Target, a MoaD/ThiS family protein from Halomarina: MSTRVGGMDAGATTTETTVGVGIELTGLSLVRAGVSRAQMALPEGATVVDAVDRLADKHGDPVRPALLSGSRLRQDTVALRRTREGWERVPGSEELAHGDRIRFQVSN
Starting binder, the first baseline: SISYKEFFRRALEILREEAGEGDRDYRRLRRLVEDIDGYSEREAFRRARRIFKDFDLLAKVYEELKKELEREGEENVEEQLDRKFRKVVSDD
No assay stands behind these answers: the structures and every effect on binding are a model's predictions, and whether any design really binds is unknown.

Q: Could Tyr62Gln and Ser90Thr, made together, cost the binder some of its grip on the target?
A: Yes, the predicted grip loosens greatly, so the baseline stays as it is. Tyr62 sits on the binder's helix 4 and packs against the target's Gly27, Leu28 and Val31. Ser90, in the loop after helix 5, only grazes the target's Ser36. With both mutations the model finds no placement it trusts, so there are no new contacts to read. Gln is polar and lacks the aromatic ring, which may suit this largely greasy spot poorly, but the pair can't be separated here.

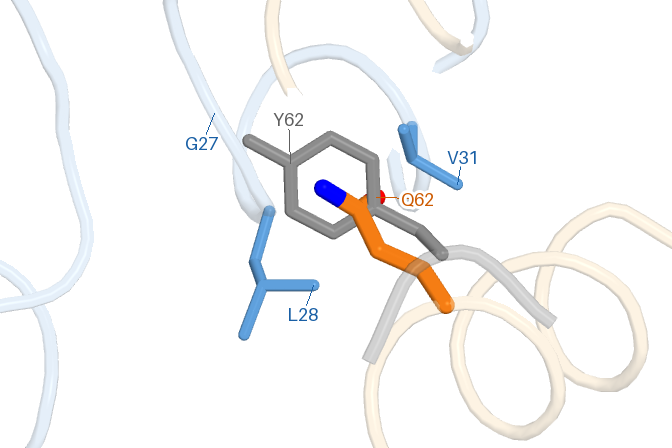
Close-up of Tyr62Gln, with the old side chain in gray, the new one in orange and the target's Gly27, Leu28 and Val31 in blue. These views use one predicted model apiece and draw its polar contacts as dashes; the text counts only contacts that most of the models share.

Q: Does the binder bind the target better with Asp82Ser and Ser90Thr?
A: Yes, better, by the model's reckoning, and both mutations carry forward into a new baseline. On helix 5 of the binder, Ser82 keeps the hydrogen bond that Asp82 makes to the backbone of the target's Gly27. Thr90 now packs against the target's Val35, and the binder's Asp92 gains a hydrogen bond to the target's Ser36. Thr has one more methyl group than Ser, which probably helps it reach Val35. How much each mutation contributes is not known.

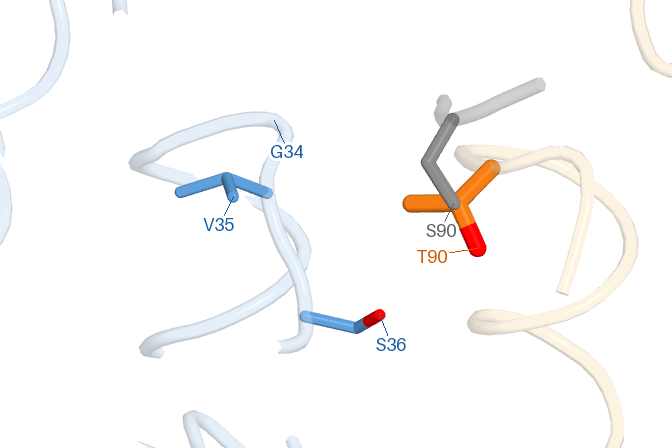
Close-up of Ser90Thr, with the target's Gly34, Val35 and Ser36.

Q: Could I trouble you to assess whether Ser82Asp with Asp92Gln turns this binder into a better or a worse binder?
A: A worse binder, the model predicts, and the baseline is kept. Asp82 still hydrogen-bonds to the backbone of the target's Gly27 and also packs against its Thr26, so nothing is visibly lost there. At the binder's end, though, Gln92 has no lasting contact, where Asp92 bonds to the target's Ser36. That lost bond may account for the drop, though the two mutations come together.

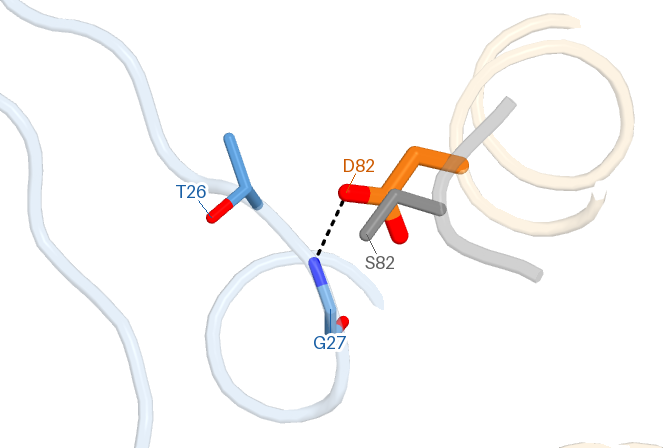
Close-up of Ser82Asp, with the target's Thr26 and Gly27.

Q: Could Tyr62Gln and Ser82His cost the binder some of its grip on the target?
A: Yes, the grip is predicted to loosen badly, and neither mutation is kept. In the baseline, Tyr62 covers the target's Gly27, Leu28 and Val31, while Ser82 bonds to the backbone of Gly27. The model can't settle on a position for the changed binder, so what Gln62 and His82 do is unclear. Losing the aromatic ring at 62 is again a plausible cause, but His82 could share the blame.

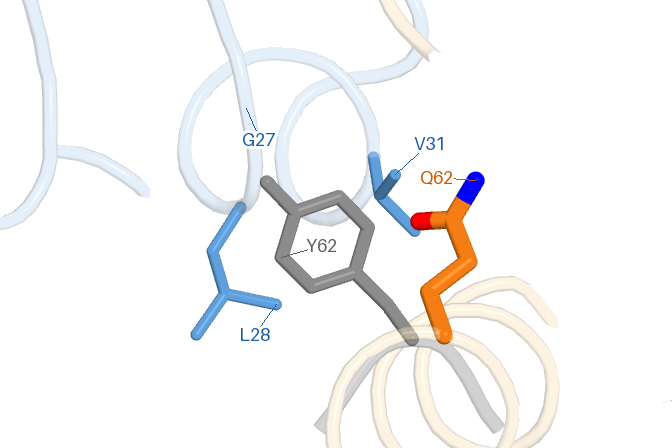
Close-up of Tyr62Gln, the variant laid onto the earlier design's pose, with the target's Gly27, Leu28 and Val31.

Q: Does the binder bind the target better with Ser82Arg?
A: No, far worse, according to the model, and Ser82 stays in the baseline. This mutation is alone, so the fall belongs to it. Ser82 is small and hydrogen-bonds to the backbone of the target's Gly27; with Arg82 the predicted complex is no longer reliable. Arg is much longer and carries a positive charge, and either may be hard to fit beside Gly27.

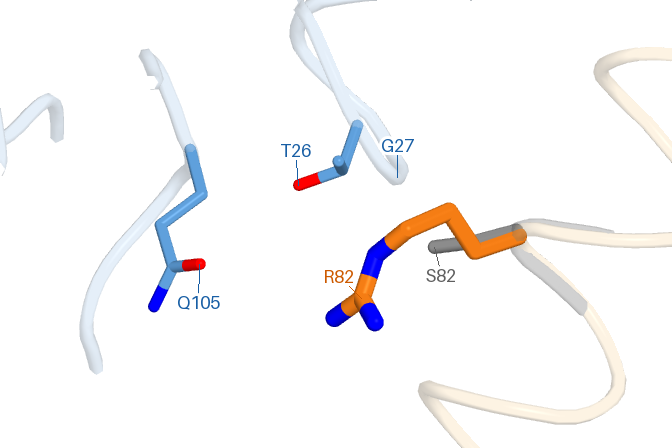
Close-up of Ser82Arg, the variant laid onto the earlier design's pose, with the target's Thr26, Gly27 and Gln105.

Q: Could I trouble you to assess whether Val89Ile turns this binder into a better or a worse binder?
A: Neither; it is expected to stay comparable, and the baseline keeps Val89. This helix 5 residue packs against the target's Leu30 and Gly34. The larger Ile89 holds both and adds Val31, but the binder's neighboring Thr90 lets go of the target's Val35. The gain and the loss may roughly cancel.

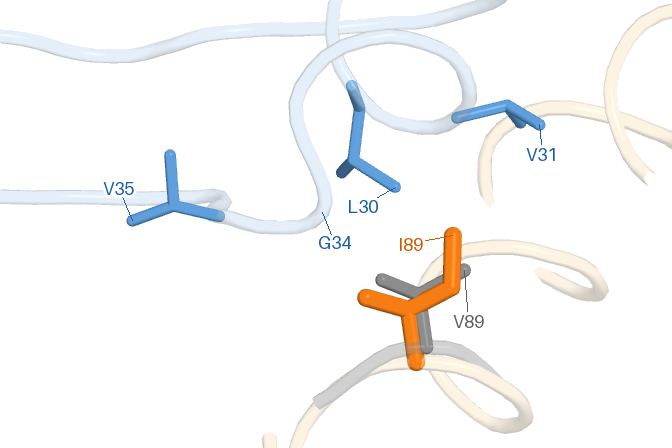
Close-up of Val89Ile, with the target's Leu30, Val31, Gly34 and Val35.

Q: Could Glu63Lys and Arg86Val cost the binder some of its grip on the target?
A: Yes, the predicted loss of grip is large, and the baseline stands. On helix 4, Glu63 packs against the target's Leu28; Lys63 does too, but brings its positive charge close to the target's Arg32. On helix 5, Arg86 packs against the target's Leu30 and Ser36, and the shorter Val86 keeps only Leu30. Val86 also removes a positive charge that lies near the target's Arg37, yet that brings no net benefit here. Repulsion at 63 and lost reach at 86 are both likely contributors, and the pair can't be split.

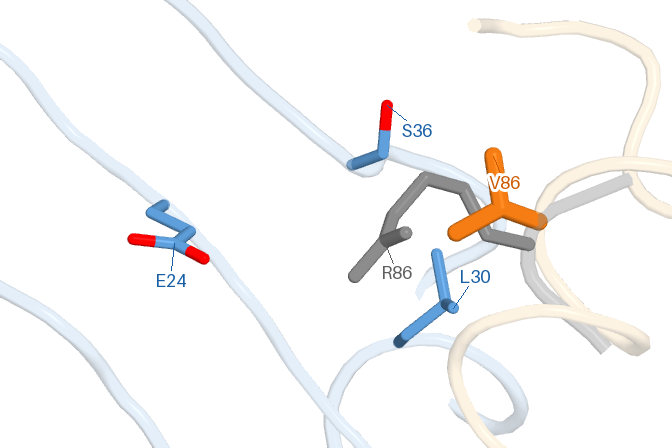
Close-up of Arg86Val, with the target's Glu24, Leu30 and Ser36.

Q: Does the binder bind the target better with Leu58Phe and Ser82Gly?
A: No, much worse, in the model's view, so both are dropped. Leu58, on helix 4, packs against the target's Val31, and Ser82 hydrogen-bonds to the backbone of Gly27. No trustworthy arrangement emerges for the changed binder. Gly has no side chain to make that bond, and Phe58 is bulkier than Leu; either could be at fault.

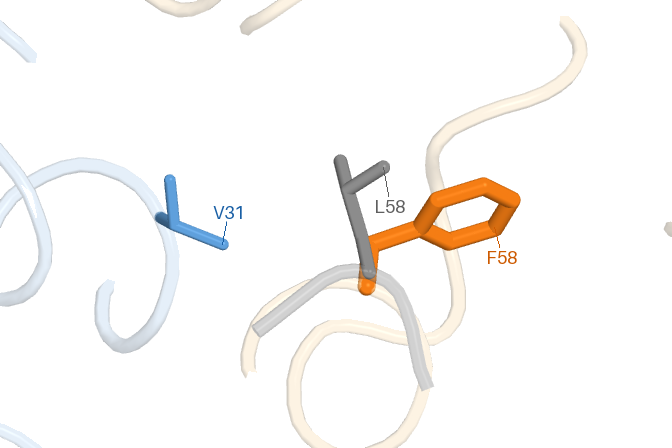
Close-up of Leu58Phe, with the target's Val31.

Q: Could I trouble you to assess whether Asp25Glu with Gly38Lys turns this binder into a better or a worse binder?
A: A better binder, the model says, and both mutations join the baseline. Yet both positions lie on the binder's helix 2, and neither has a steady contact with the target before or after. The contacts therefore don't explain the gain, and it can't be assigned to one mutation.

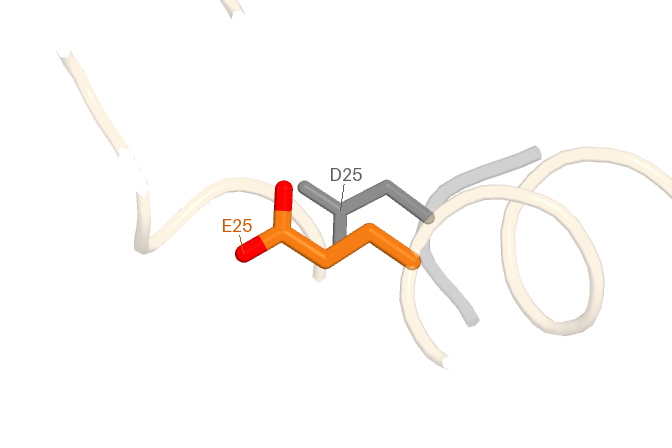
Close-up of Asp25Glu, where no target residue is close enough to be drawn.

Q: Could Ser82Asp and Asp92Gln, now on the newer baseline, cost the binder some of its grip on the target?
A: Yes, the grip is again predicted to loosen, and the baseline is unchanged. Asp82 keeps the hydrogen bond to the backbone of the target's Gly27. Gln92 loses the one Asp92 makes to the target's Ser36, and the binder's Arg86 no longer packs against Leu30. Both losses fit the weaker result, though neither mutation is tested alone.

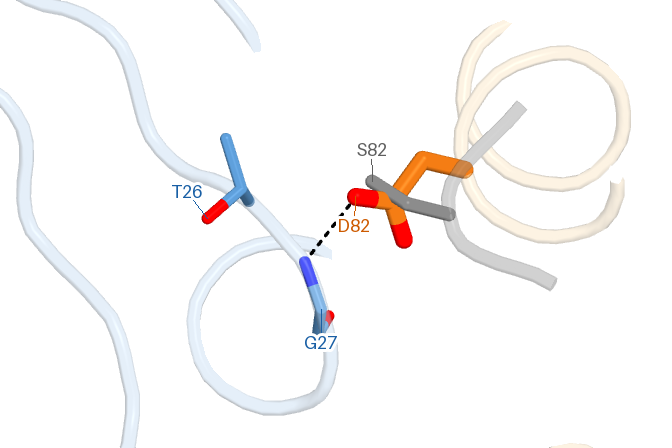
Close-up of Ser82Asp, with the target's Thr26 and Gly27.

Q: Does the binder bind the target better with Phe55Met and Asp92Ser?
A: No, worse, as modelled, and neither is carried forward. Phe55, on helix 4, packs against the target's Ala33, Gly34 and Pro62. Met55 has no aromatic ring and merely brushes Val31 and Arg32. Ser92, shorter and uncharged, loses the hydrogen bond to the target's Ser36. Weakened packing and the missing bond could each matter.

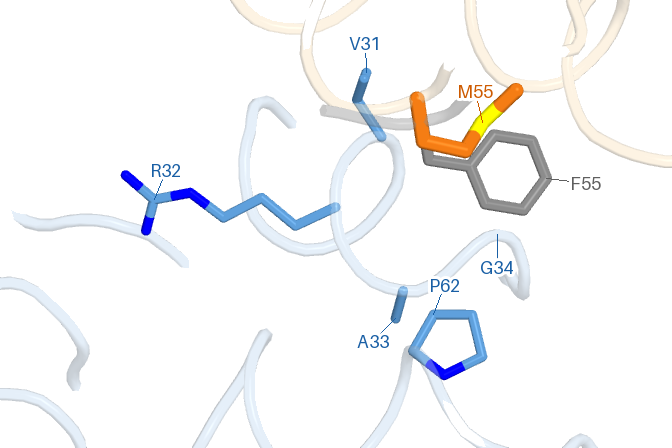
Close-up of Phe55Met, with the target's Val31, Arg32, Ala33, Gly34 and Pro62.

Q: Could I trouble you to assess whether Ala59Ile with Asp92Asn turns this binder into a better or a worse binder?
A: A worse binder, by prediction, and the baseline holds. Ala59, on helix 4, lies lightly against the target's Leu28, Val31 and Arg32. The larger Ile59 packs more firmly on Val31 and Arg32, but the binder's Phe55 loses its hold on Ala33 and Pro62, perhaps because the added bulk disturbs the fit. Asn92 keeps only a faint touch on Ser36 in place of the hydrogen bond, so the blame may be shared.

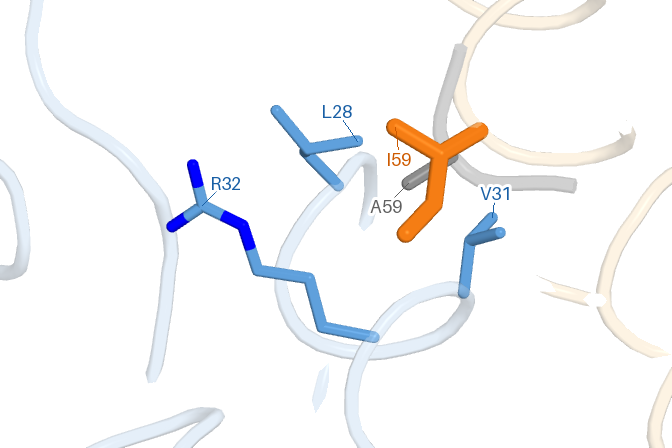
Close-up of Ala59Ile, with the target's Leu28, Val31 and Arg32.

Q: Could Val89Ala cost the binder some of its grip on the target?
A: No, the predicted grip stays about as before, and Val89 remains in the baseline. Ala89 is smaller and only skims the target's Leu30 and Gly34, but the binder's Thr90 now packs against those same two residues. That probably makes up for the lost bulk.

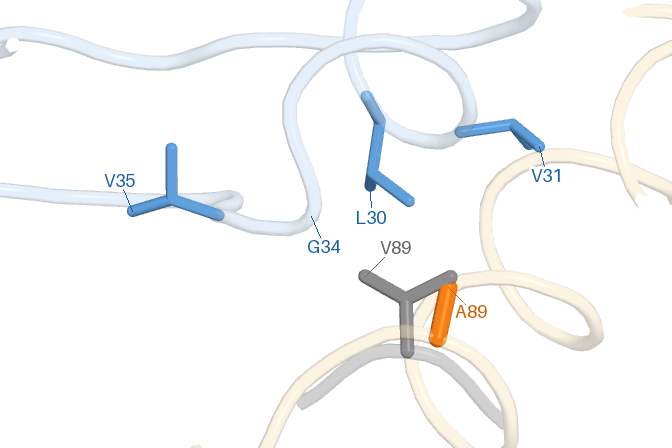
Close-up of Val89Ala, with the target's Leu30, Val31, Gly34 and Val35.

Q: Does the binder bind the target better with Tyr62Arg?
A: No, far worse, the model predicts, and Tyr62 stays. Here position 62 changes alone, so the large drop is due to it. Tyr62 packs against the target's Gly27, Leu28 and Val31; with Arg62 the model has no firm view of how the partners meet. A charged side chain without an aromatic ring is likely a poor stand-in beside Leu28 and Val31.

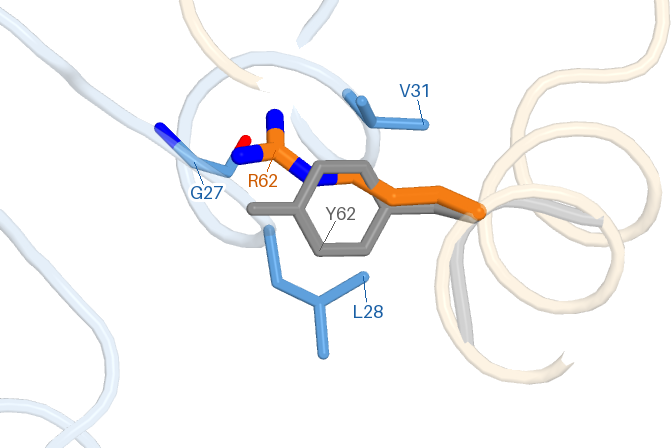
Close-up of Tyr62Arg, the variant laid onto the earlier design's pose, with the target's Gly27, Leu28 and Val31.

Q: Could I trouble you to assess whether Ser82His turns this binder into a better or a worse binder?
A: A better binder, according to the model, and His82 enters the baseline. It keeps the hydrogen bond to the backbone of the target's Gly27 and adds packing against Thr26. His is larger than Ser but still polar, so it can probably do both jobs. The mutation is alone, so the gain is its own.

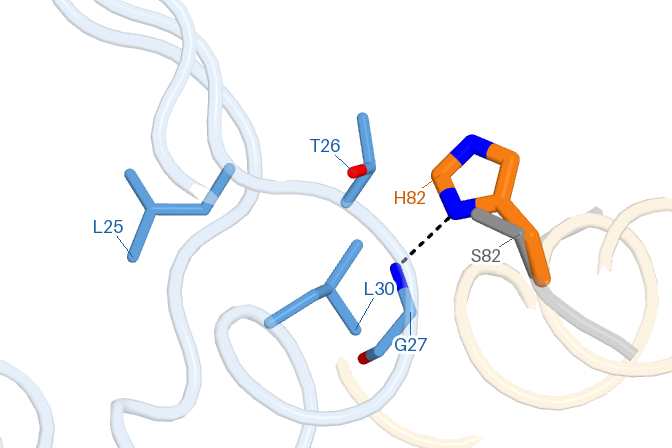
Close-up of Ser82His, with the target's Leu25, Thr26, Gly27 and Leu30.

Q: Could Tyr62Thr and Thr90His cost the binder some of its grip on the target?
A: Yes, the grip is predicted to weaken sharply, and the baseline is untouched. Thr62 is far smaller than Tyr62 and has no ring to cover the target's Gly27, Leu28 and Val31. Thr90 only grazes Ser36 beforehand, so it has less to lose. The model gives no dependable placement for either new side chain, and His90's share is unknown.

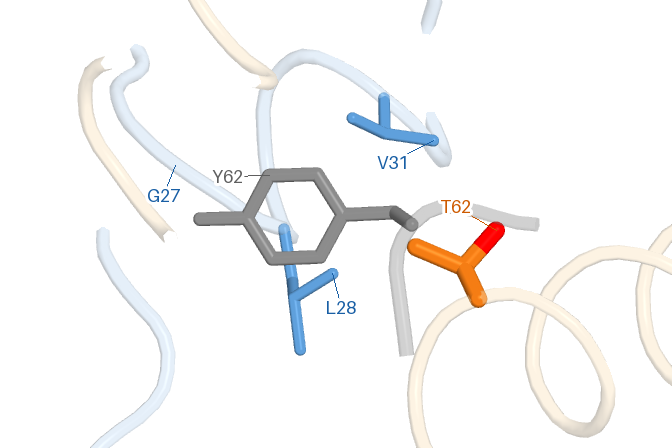
Close-up of Tyr62Thr, with the target's Gly27, Leu28 and Val31.

Q: Does the binder bind the target better with Val89Ala, now that His82 is in place?
A: No, far worse, by the model's estimate, and Val89 is kept. The binder shifts on the target: Ala89 packs against Val31 instead of Leu30 and Gly34, and His82 loses its hydrogen bond to the backbone of Gly27. The smaller side chain may anchor helix 5 less well. Why the same mutation is harmless on the earlier baseline is not clear from the contacts.

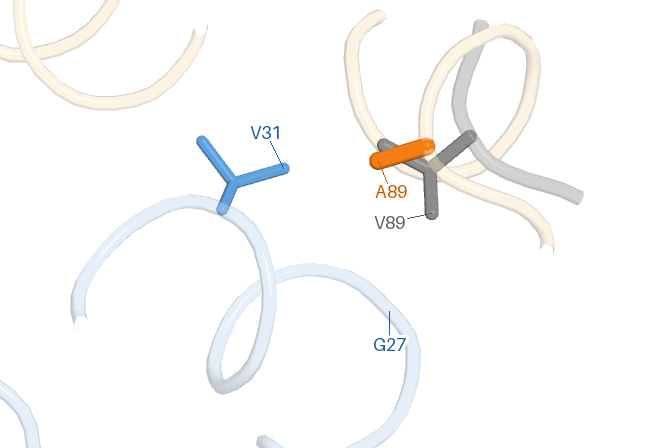
Close-up of Val89Ala, the old binder laid onto the new pose, with the target's Gly27 and Val31.

Q: Which design ends up best?
A: The one that gains Ser82His. It differs from the starting binder by Asp25Glu, Gly38Lys, Asp82His and Ser90Thr, and is predicted to bind far better.
Final binder: SISYKEFFRRALEILREEAGEGDREYRRLRRLVEDIDKYSEREAFRRARRIFKDFDLLAKVYEELKKELEREGEENVEEQLHRKFRKVVTDD

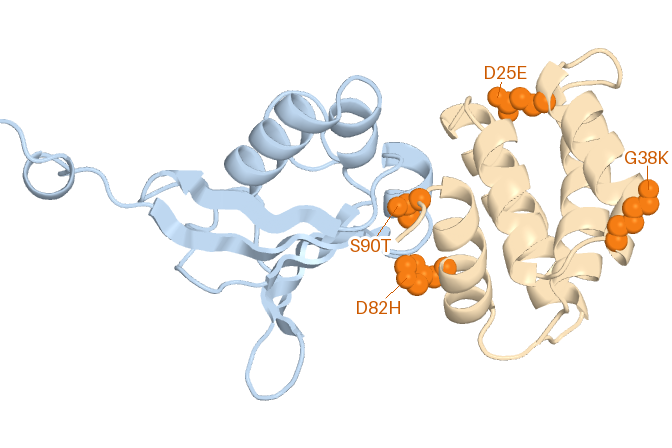
The whole final complex, target pale blue and binder pale orange, with the side chains that differ from the start as orange spheres.

Q: So what does this target want from a binder?
A: The predictions favor an aromatic Tyr at 62, over the target's Gly27, Leu28 and Val31; Gln, Arg and Thr all fall far behind, Arg on its own. At 82 they favor a polar side chain that bonds to the backbone of Gly27, with His ahead of Ser, and they warn against Arg. Greasy side chains at 55, 58 and 85 pack on the target, and keeping Phe55 and Leu58 looks prudent, though both are tested only in pairs and Phe85 not at all. Glu63 and Arg86 also look worth keeping, with the same doubt. Val89 is the safe choice, since Ala fails once His82 is present. Asp92 is best left to bond with Ser36: Gln, Ser and Asn all accompany weaker designs, though never alone. Helix 2 can matter without touching the target, for reasons the contacts don't show.